User: The target is the gamma-butyrobetaine hydroxylase-like N-terminal domain-containing protein from Anatilimnocola.

Target sequence: MSADFATIPPQSVRRDHSAGVLHIAWHDGLAAAVKYPLVRVACSCARCVDEVTGKRLIDITDIDPLVIAQELQGVGSYAIRIQWSDGHNTGLYTWPQLRALSESSVA

Starting nanobody, numbered sequentially: QVQLVESGGGSVQAGGSLRLSCAASGYTSSDYNVAWFRQAPGKGDERVAVIRTSDGTTNYADSVKGRFTISQDNAKNTVYLQMNSLKPEDTALYYCASWGFESPDELRANWGQGTQVTVSS

Here is the predicted structure of the unmutated complex.
């Protein structure tokens, strides 16, 4: 099961505004509560990552520490988009990206 | 609460056909994805095919393209996997999963128990 998590959706993704976290749970039992600024700074869109070099164009100091995920939207069969309170809405979070974020938050 | 029940598995000779069904209940939205996965002995899970129920968009693993077809019957809340030209390599436990937003705050995935497909040479 572990090798195919890239194609397997998370068991759940839930916004928790009172704690300021995105809860992500996986079928194999991994569960993470990731602070919204950490989710926001992990965006991979062209405004956040240079598409030629792969270098991140933002870091945590660029992110409003009170940023909130205002909406989650499904994208195709492979990702979600997050509407952020700072106006950013161009980022996709694929299942592998959400898994990596979950693993790094519990490490 | 979403529940998924698979059926249609069994044994078949190479070159044969089977049709799997994934019957669903408990959906609160018309926009969700249903996928078939398979787990062969000693191998990890492979996503075989997926359909988005709202617009019928499909995608397939390269290993099954041209041989398998995913489809839906929304009146019955059922997704099908038509498997043609079966090979011994297709032997696996086949299971369906669905995911979508159960509320504006939460995306959830649900899993069936699986149905065995055995293809003998």
């Amino acid at each position: 099961m572990s090798a195919d998590f890239a194609t397997i959706p998370p068991q759940s993704v839930r916004r928790d505004h009172s704690a300021g976290v995105l809860h992500i749970a996986w079928h194999d039992g991994l569960a993470a509560a990731v602070k919204y600024p950490l989710v926001r700074v992990a965006c991979s869109c062209a405004r956040c990552v240079d598409e030629v070099t792969g270098k991140r164009l933002i870091d945590i100091t660029d992110i409003d520490p009170l940023v909130i995920a205002q909406e989650l939207q499904g994208v195709g069969s492979y990702a979600i988009r997050i509407q952020w309170s700072d106006g950013h809405n161009t980022g996709l979070y694929t299942w592998p990206q959400l898994r990596a974020l979950s693993e790094s938050s519990v490490a | 609460q979403v529940q998924l029940v698979e059926s249609g598995g069994g044994s078949v000779q190479a070159g044969g056909s089977l049709r799997l069904s994934c019957a669903a209940s408990g959906y609160t939205s018309s926009d969700y994805n249903v996928a078939w996965f398979r787990q062969a002995p000693g191998k990890g899970d492979e996503r075989v095919a997926v359909i988005r129920t709202s617009d019928g968009t499909t995608n397939y693993a390269d290993s099954v393209k041209g041989r398998f077809t995913i489809s839906q019957d929304n009146a019955k809340n059922t997704v099908y996997l038509q498997m043609n030209s079966l090979k011994p390599e297709d032997t696996a436990l086949y299971y369906c999963a669905s995911w979508g937003f159960e509320s504006p705050d939460e995306l959830r995935a649900n899993w069936g128990q699986g149905t065995q497909v055995t293809v003998s040479s």

Reply: All structures and binding effects here are computed, not measured.

User: What would you expect the nanobody substitutions N33Q/V50E/F101W/D105A to do to binding? Asn33 (CDR1) and Val50 (CDR2) touch target Ser77. In CDR3, Phe101 rests against target Leu72, Gln73 and Gly74, and Asp105 salt-bridges target Arg15.

Reply: Probably weaken it greatly. No reliable complex emerges. Losing the salt bridge or crowding the interface could contribute, but the four effects are inseparable.

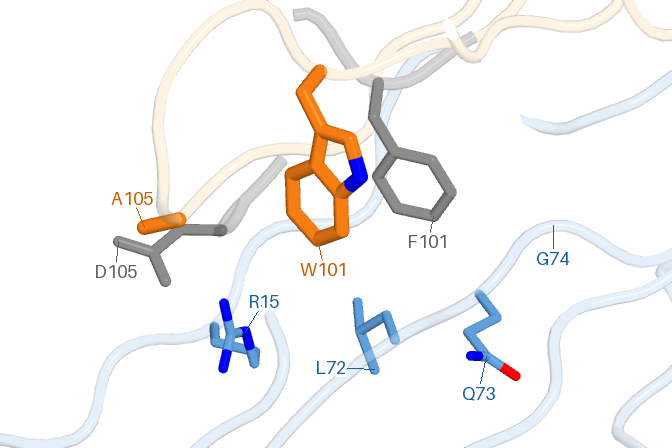
D105A and F101W near target Arg15 and Leu72, with old side chains gray, new ones orange and target residues blue. The close-ups each come from a single predicted structure, whose polar contacts are dashed; the text goes by what most predictions agree on, which may be fewer bonds.

User: Tighter or looser after L107D/R108H? In CDR3, Leu107 contacts target Val13 through side chain and backbone, while Arg108 grazes target Gln11 and Ser12.

Reply: Much looser, by prediction, with no dependable binding mode. Burying aspartate's charge against valine is a plausible cause.

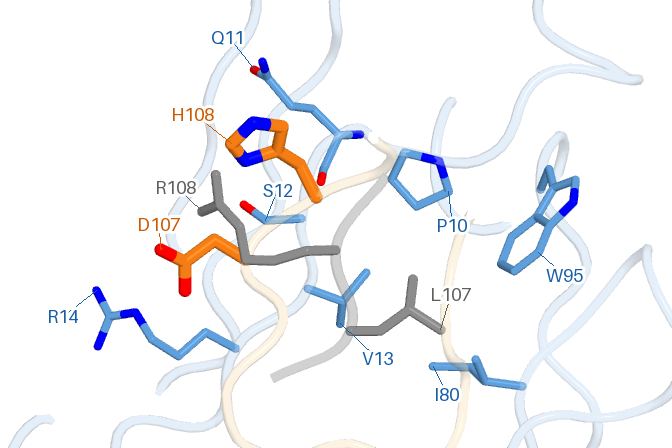
L107D and R108H, overlaid on the earlier pose, near target Gln11 and Val13.

User: Is P104K/E106N/L107F/A109S a gain-of-affinity candidate? Besides Leu107, it replaces CDR3's Pro104 and Ala109, whose backbones hydrogen-bond to target Arg15 and Gln11 respectively, and Glu106, which touches target Arg14.

Reply: Yes, predicted affinity improves, making this the working design. Phe107 keeps its backbone bond and nestles among target Pro9, Pro10, Val13, Ile80 and Trp95. Ser109 adds a hydrogen bond to target Pro10's backbone, while Lys104 and Asn106 make little contact. Filling that hydrophobic pocket may help, though no substitution is isolated.

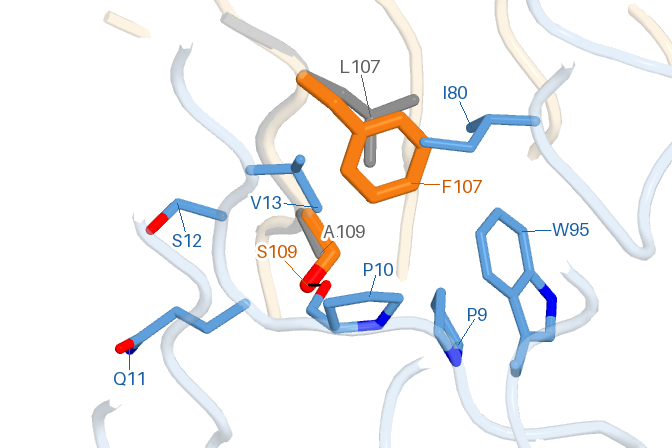
L107F and A109S near target Pro10, Val13, Ile80 and Trp95.

User: What should F101D/D105Y/N106M/S109L do? Phe101 lies along target residues 72–74, Asp105 pairs with target Arg15, Asn106 skims target Arg14, and Ser109 bonds to target Pro10 and Gln11.

Reply: Probably weaken binding sharply, as the complex becomes uncertain. The salt bridge and serine hydroxyl both go, and leucine may be too bulky.

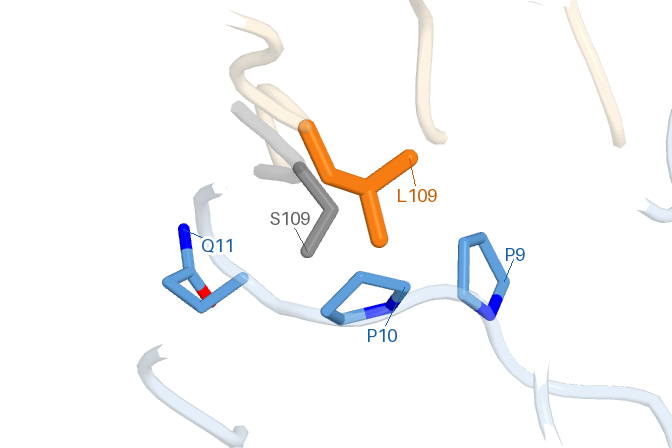
S109L near target Pro9, Pro10 and Gln11.

User: Tighter or looser with V50G/F107Y? Val50 now only brushes target Ser77, and Phe107 fills the pocket.

Reply: Far looser in the prediction, without a trustworthy pose. Tyrosine's hydroxyl may fit the nonpolar pocket poorly, or glycine may destabilize the nanobody's strand.

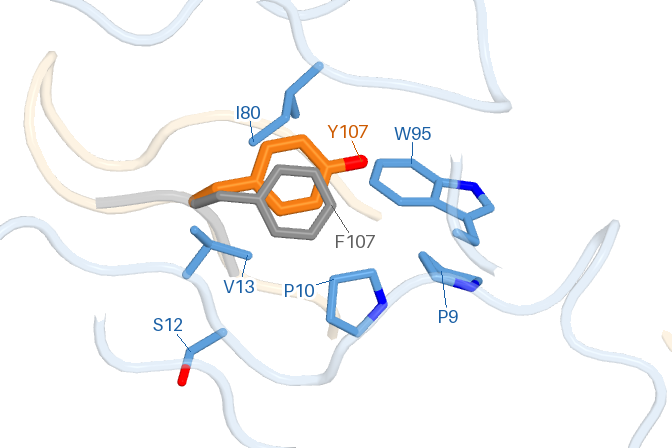
F107Y near target Val13, Ile80 and Trp95.

User: Does S109W alone gain affinity? Ser109 hydrogen-bonds to the backbones of target Pro10 and Gln11.

Reply: No, predicted affinity drops steeply, and no convincing complex forms. With the backbones so close, tryptophan probably has no room.

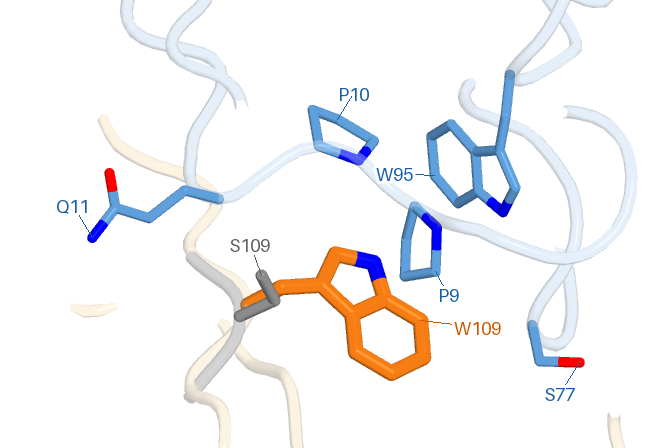
S109W near target Pro9, Pro10 and Gln11.

User: What do you expect from F101L/S109A? Phe101 covers target residues 72–74, and Ser109's hydroxyl bonds to target Pro10.

Reply: Probably little change, so the working design stays. Leu101 retains target Leu72 and Gln73, and Lys104 gains a backbone bond with that leucine. Ala109 holds target Gln11 but loses the Pro10 bond. The effects might cancel.

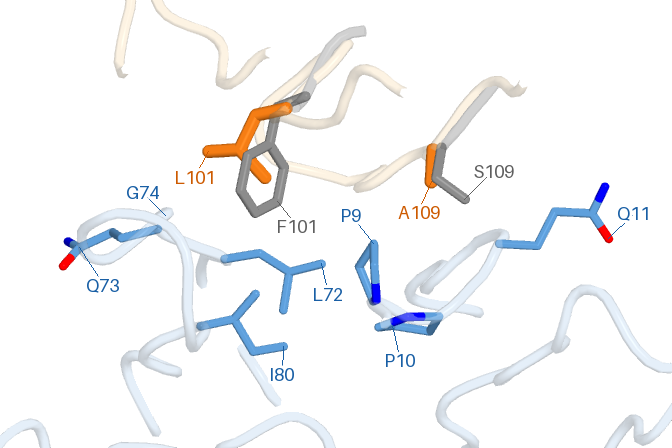
F101L and S109A near target Leu72, Gln73, Pro10 and Gln11.

User: Tighter or looser after N33Q/W99M/R108N/S109H? Asn33 bonds to target Gly76, and CDR3's Trp99 lies against target Pro9 and Ser77. Arg108 and Ser109 flank target Gln11.

Reply: Much looser, as modelled, with no settled pose. Histidine may crowd position 109, and methionine lacks tryptophan's broad face.

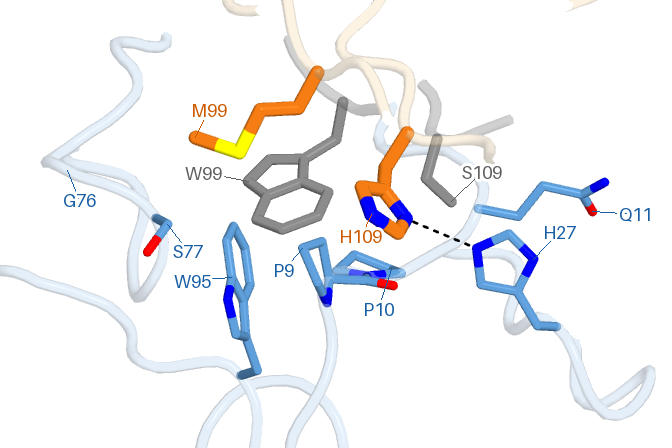
S109H and W99M near target Pro9, Gln11 and Ser77.

User: Is F107I a gain-of-affinity substitution? Phe107 occupies the pocket lined by target Val13, Ile80 and Trp95.

Reply: No, it greatly reduces predicted affinity and leaves the pose uncertain. Since leucine gives a complex in the starting design, shape seems important: isoleucine branches next to the backbone and may sit badly.

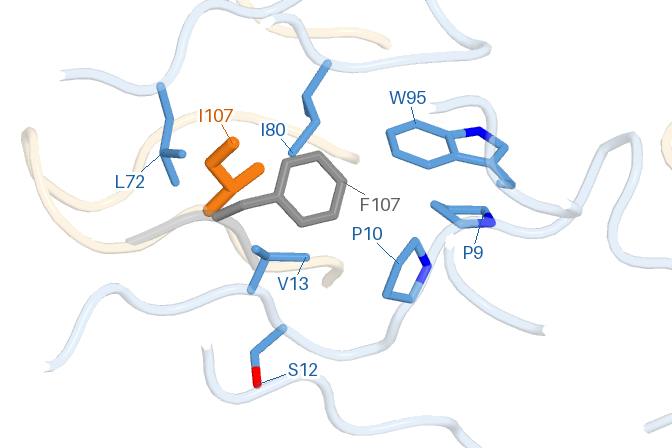
F107I near target Val13, Ile80 and Trp95.

User: What would F101L do by itself? Phe101 still contacts target Leu72, Gln73 and Gly74.

Reply: Probably strengthen binding, and it becomes the working design. Leu101 touches target Leu72 and Gln73, while Lys104 gains contact with target Glu71 and a backbone bond with Leu72. The smaller side chain may let the loop settle. Comparison with F101L/S109A also favors serine over alanine at 109.

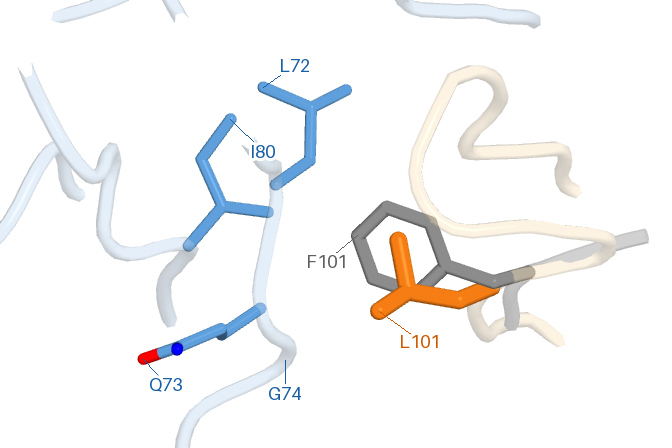
F101L near target Leu72, Gln73 and Gly74.

User: Tighter or looser with L101Y/D105N? Leu101 touches target Leu72 and Gln73, and Asp105 salt-bridges target Arg15.

Reply: Looser, in the prediction. Tyr101 shifts to target Gly74, Val75 and Gly76, Asn105 hydrogen-bonds to target Arg15 without a salt bridge, and Lys104 loses target Glu71 and Arg15. The ring may displace the loop, though either substitution could be responsible.

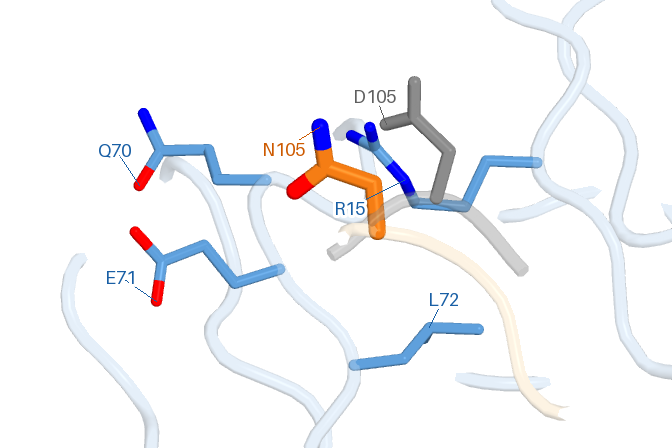
D105N near target Arg15, Glu71 and Leu72.

User: Does N33L/D105N/R108H/S109N gain affinity? Asn33 bonds to target Gly76, Asp105 to target Arg15, and Ser109 to target Pro10, Gln11 and His27. Arg108 has little contact.

Reply: No, predicted affinity falls heavily, with no credible complex. Asn105 allows a pose in the previous candidate, so suspicion falls elsewhere, perhaps on the larger residue at 109.

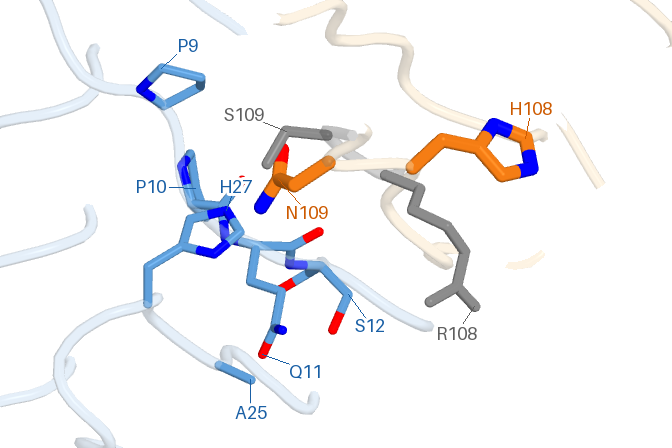
S109N and R108H, overlaid on the earlier pose, near target Pro10, Gln11 and His27.

User: What should R52K/S109Y do? CDR2's Arg52 touches target Gly76, and Ser109 has those same three partners.

Reply: Probably weaken binding severely, leaving no reliable pose. Tyrosine likely crowds the site as tryptophan would, although Lys52 may contribute.

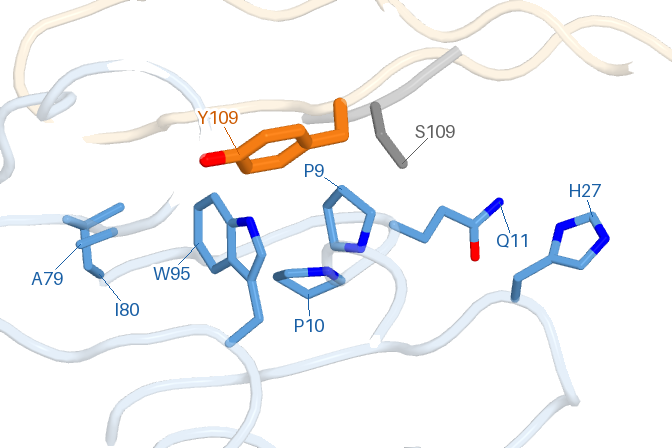
S109Y near target Pro10, Gln11 and His27.

User: Tighter or looser after the reversion K104P? Lys104 touches target Glu71, and its backbone bonds to target Arg15 and Leu72.

Reply: Neither, really, by prediction, so lysine stays. Proline loses the Glu71 contact but keeps both bonds, suggesting the backbone matters most here.

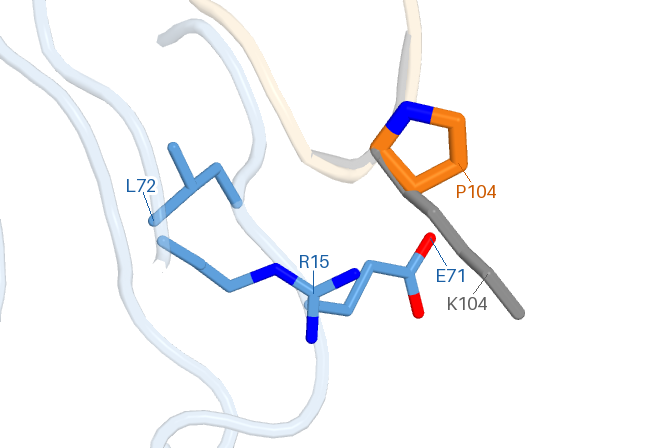
K104P near target Arg15, Glu71 and Leu72.

User: Is N33Y/D105S a gain-of-affinity candidate? Asn33 bonds to target Gly76 and touches Ser77, while Asp105 salt-bridges target Arg15.

Reply: Yes, computed affinity improves, and this is now the working design. Tyr33 lies against target Gly76 and Ser77, and Ser105 hydrogen-bonds to target Arg15. Framework Arg47 and Tyr95 pick up target Ser77 and His27 respectively, and Leu101 moves to target Gly74. The salt bridge appears dispensable, but the credit cannot be divided.

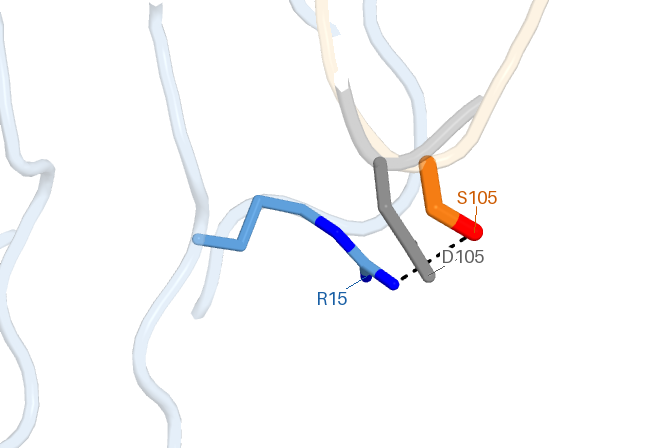
D105S near target Arg15.

User: What would Y33F/S105N/F107H/S109G do? Tyr33 covers target Gly76 and Ser77, Ser105 bonds to target Arg15, Phe107 fills the pocket, and Ser109 bonds to target Pro10.

Reply: Probably weaken binding drastically, with no clear binding mode. Polar histidine may suit the pocket poorly, and glycine sacrifices a hydroxyl while loosening the backbone.

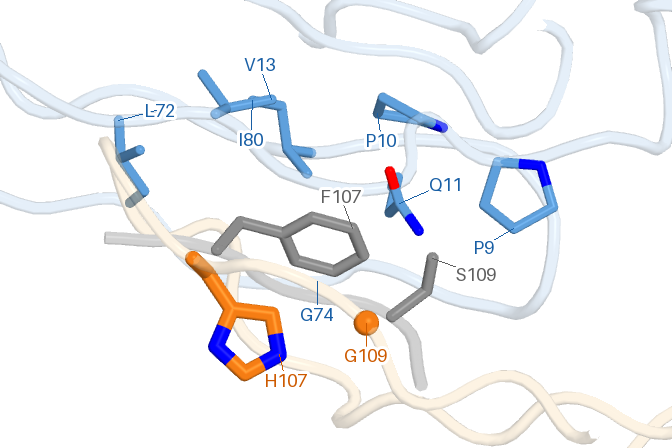
F107H and S109G, overlaid on the earlier pose, near target Pro10, Val13 and Ile80.

User: Tighter or looser with L101M/S105P? Leu101 touches target Gly74, and Ser105 bonds to target Arg15 through backbone and side chain.

Reply: Neither, as modelled, so the working design stands. Met101 keeps target Gly74 and adds a backbone bond to Gln73, while Pro105 retains only the backbone bond to target Arg15. Gain and loss may balance.

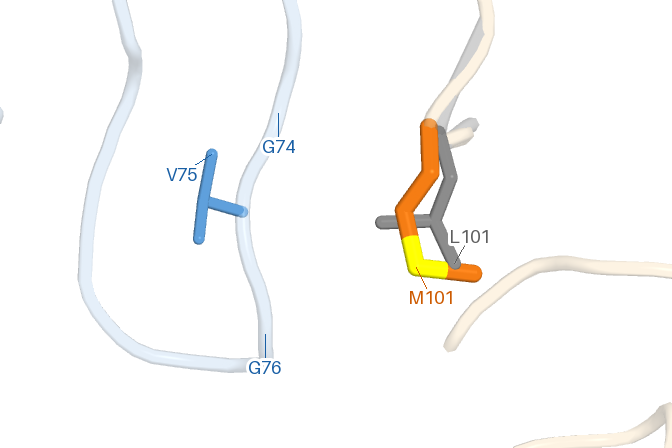
L101M near target Gly74, Val75 and Gly76.

User: Does E102S/K104P/S105D/R108Q gain affinity? CDR3's Glu102 grazes target Leu72 and Gln73, Lys104 bonds to that leucine, Ser105 to target Arg15, and Arg108 skims target Gln11.

Reply: No, predicted affinity is far lower, although a complex still forms. Asp105 restores the salt bridge, Pro104's backbone bonds to target Arg15, Ser102 has no steady partner, and Gln108 remains peripheral. Nanobody Ser103 loses target Glu71 and Tyr95 loses target His27, but the contacts don't explain so large a drop.

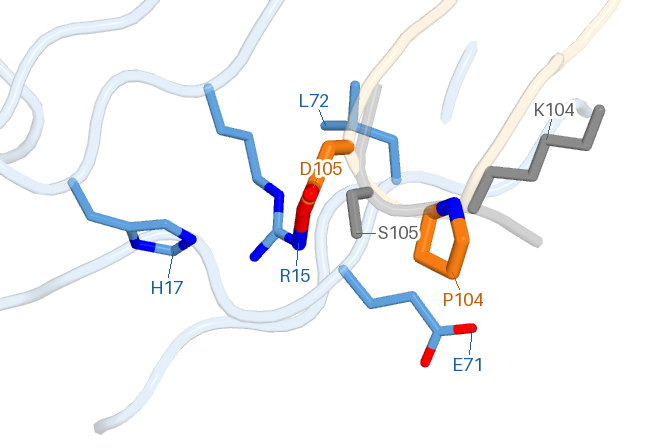
S105D and K104P near target Arg15, Glu71 and Leu72.

User: Which design is best overall?

Reply: The one carrying N33Y/F101L/P104K/D105S/E106N/L107F/A109S. It has a confidently modelled interface and is predicted to bind far better than the start.

Final sequence: QVQLVESGGGSVQAGGSLRLSCAASGYTSSDYYVAWFRQAPGKGDERVAVIRTSDGTTNYADSVKGRFTISQDNAKNTVYLQMNSLKPEDTALYYCASWGLESKSNFRSNWGQGTQVTVSS

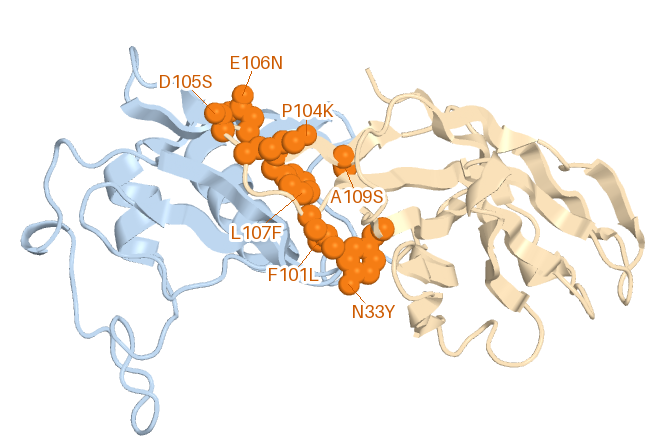
The whole final complex, with the target pale blue, the nanobody pale orange and side chains that differ from the start as orange spheres.

User: What does this target want from a binder?

Reply: The predictions favor a CDR3 that makes backbone hydrogen bonds to target Gln11, Val13, Arg15 and Leu72. They favor phenylalanine at binder position 107, in the pocket of target Pro10, Val13, Leu72, Ile80 and Trp95, and a small serine at 109, bonding to target Pro10.

Leucine is preferred to phenylalanine at 101, and methionine appears tolerable. Position 104 accepts lysine or proline, and 105 needs no negative charge. Binder Tyr33, Arg47 and Trp99 surround target Ser77, while framework Tyr95 and Trp111 meet target His27, though their individual contributions are untested.

The predictions argue against isoleucine at 107 and tryptophan at 109, each costly alone. Polar or charged residues at 107, and anything else larger than serine at 109, also look unfavorable, though that evidence comes from combined substitutions.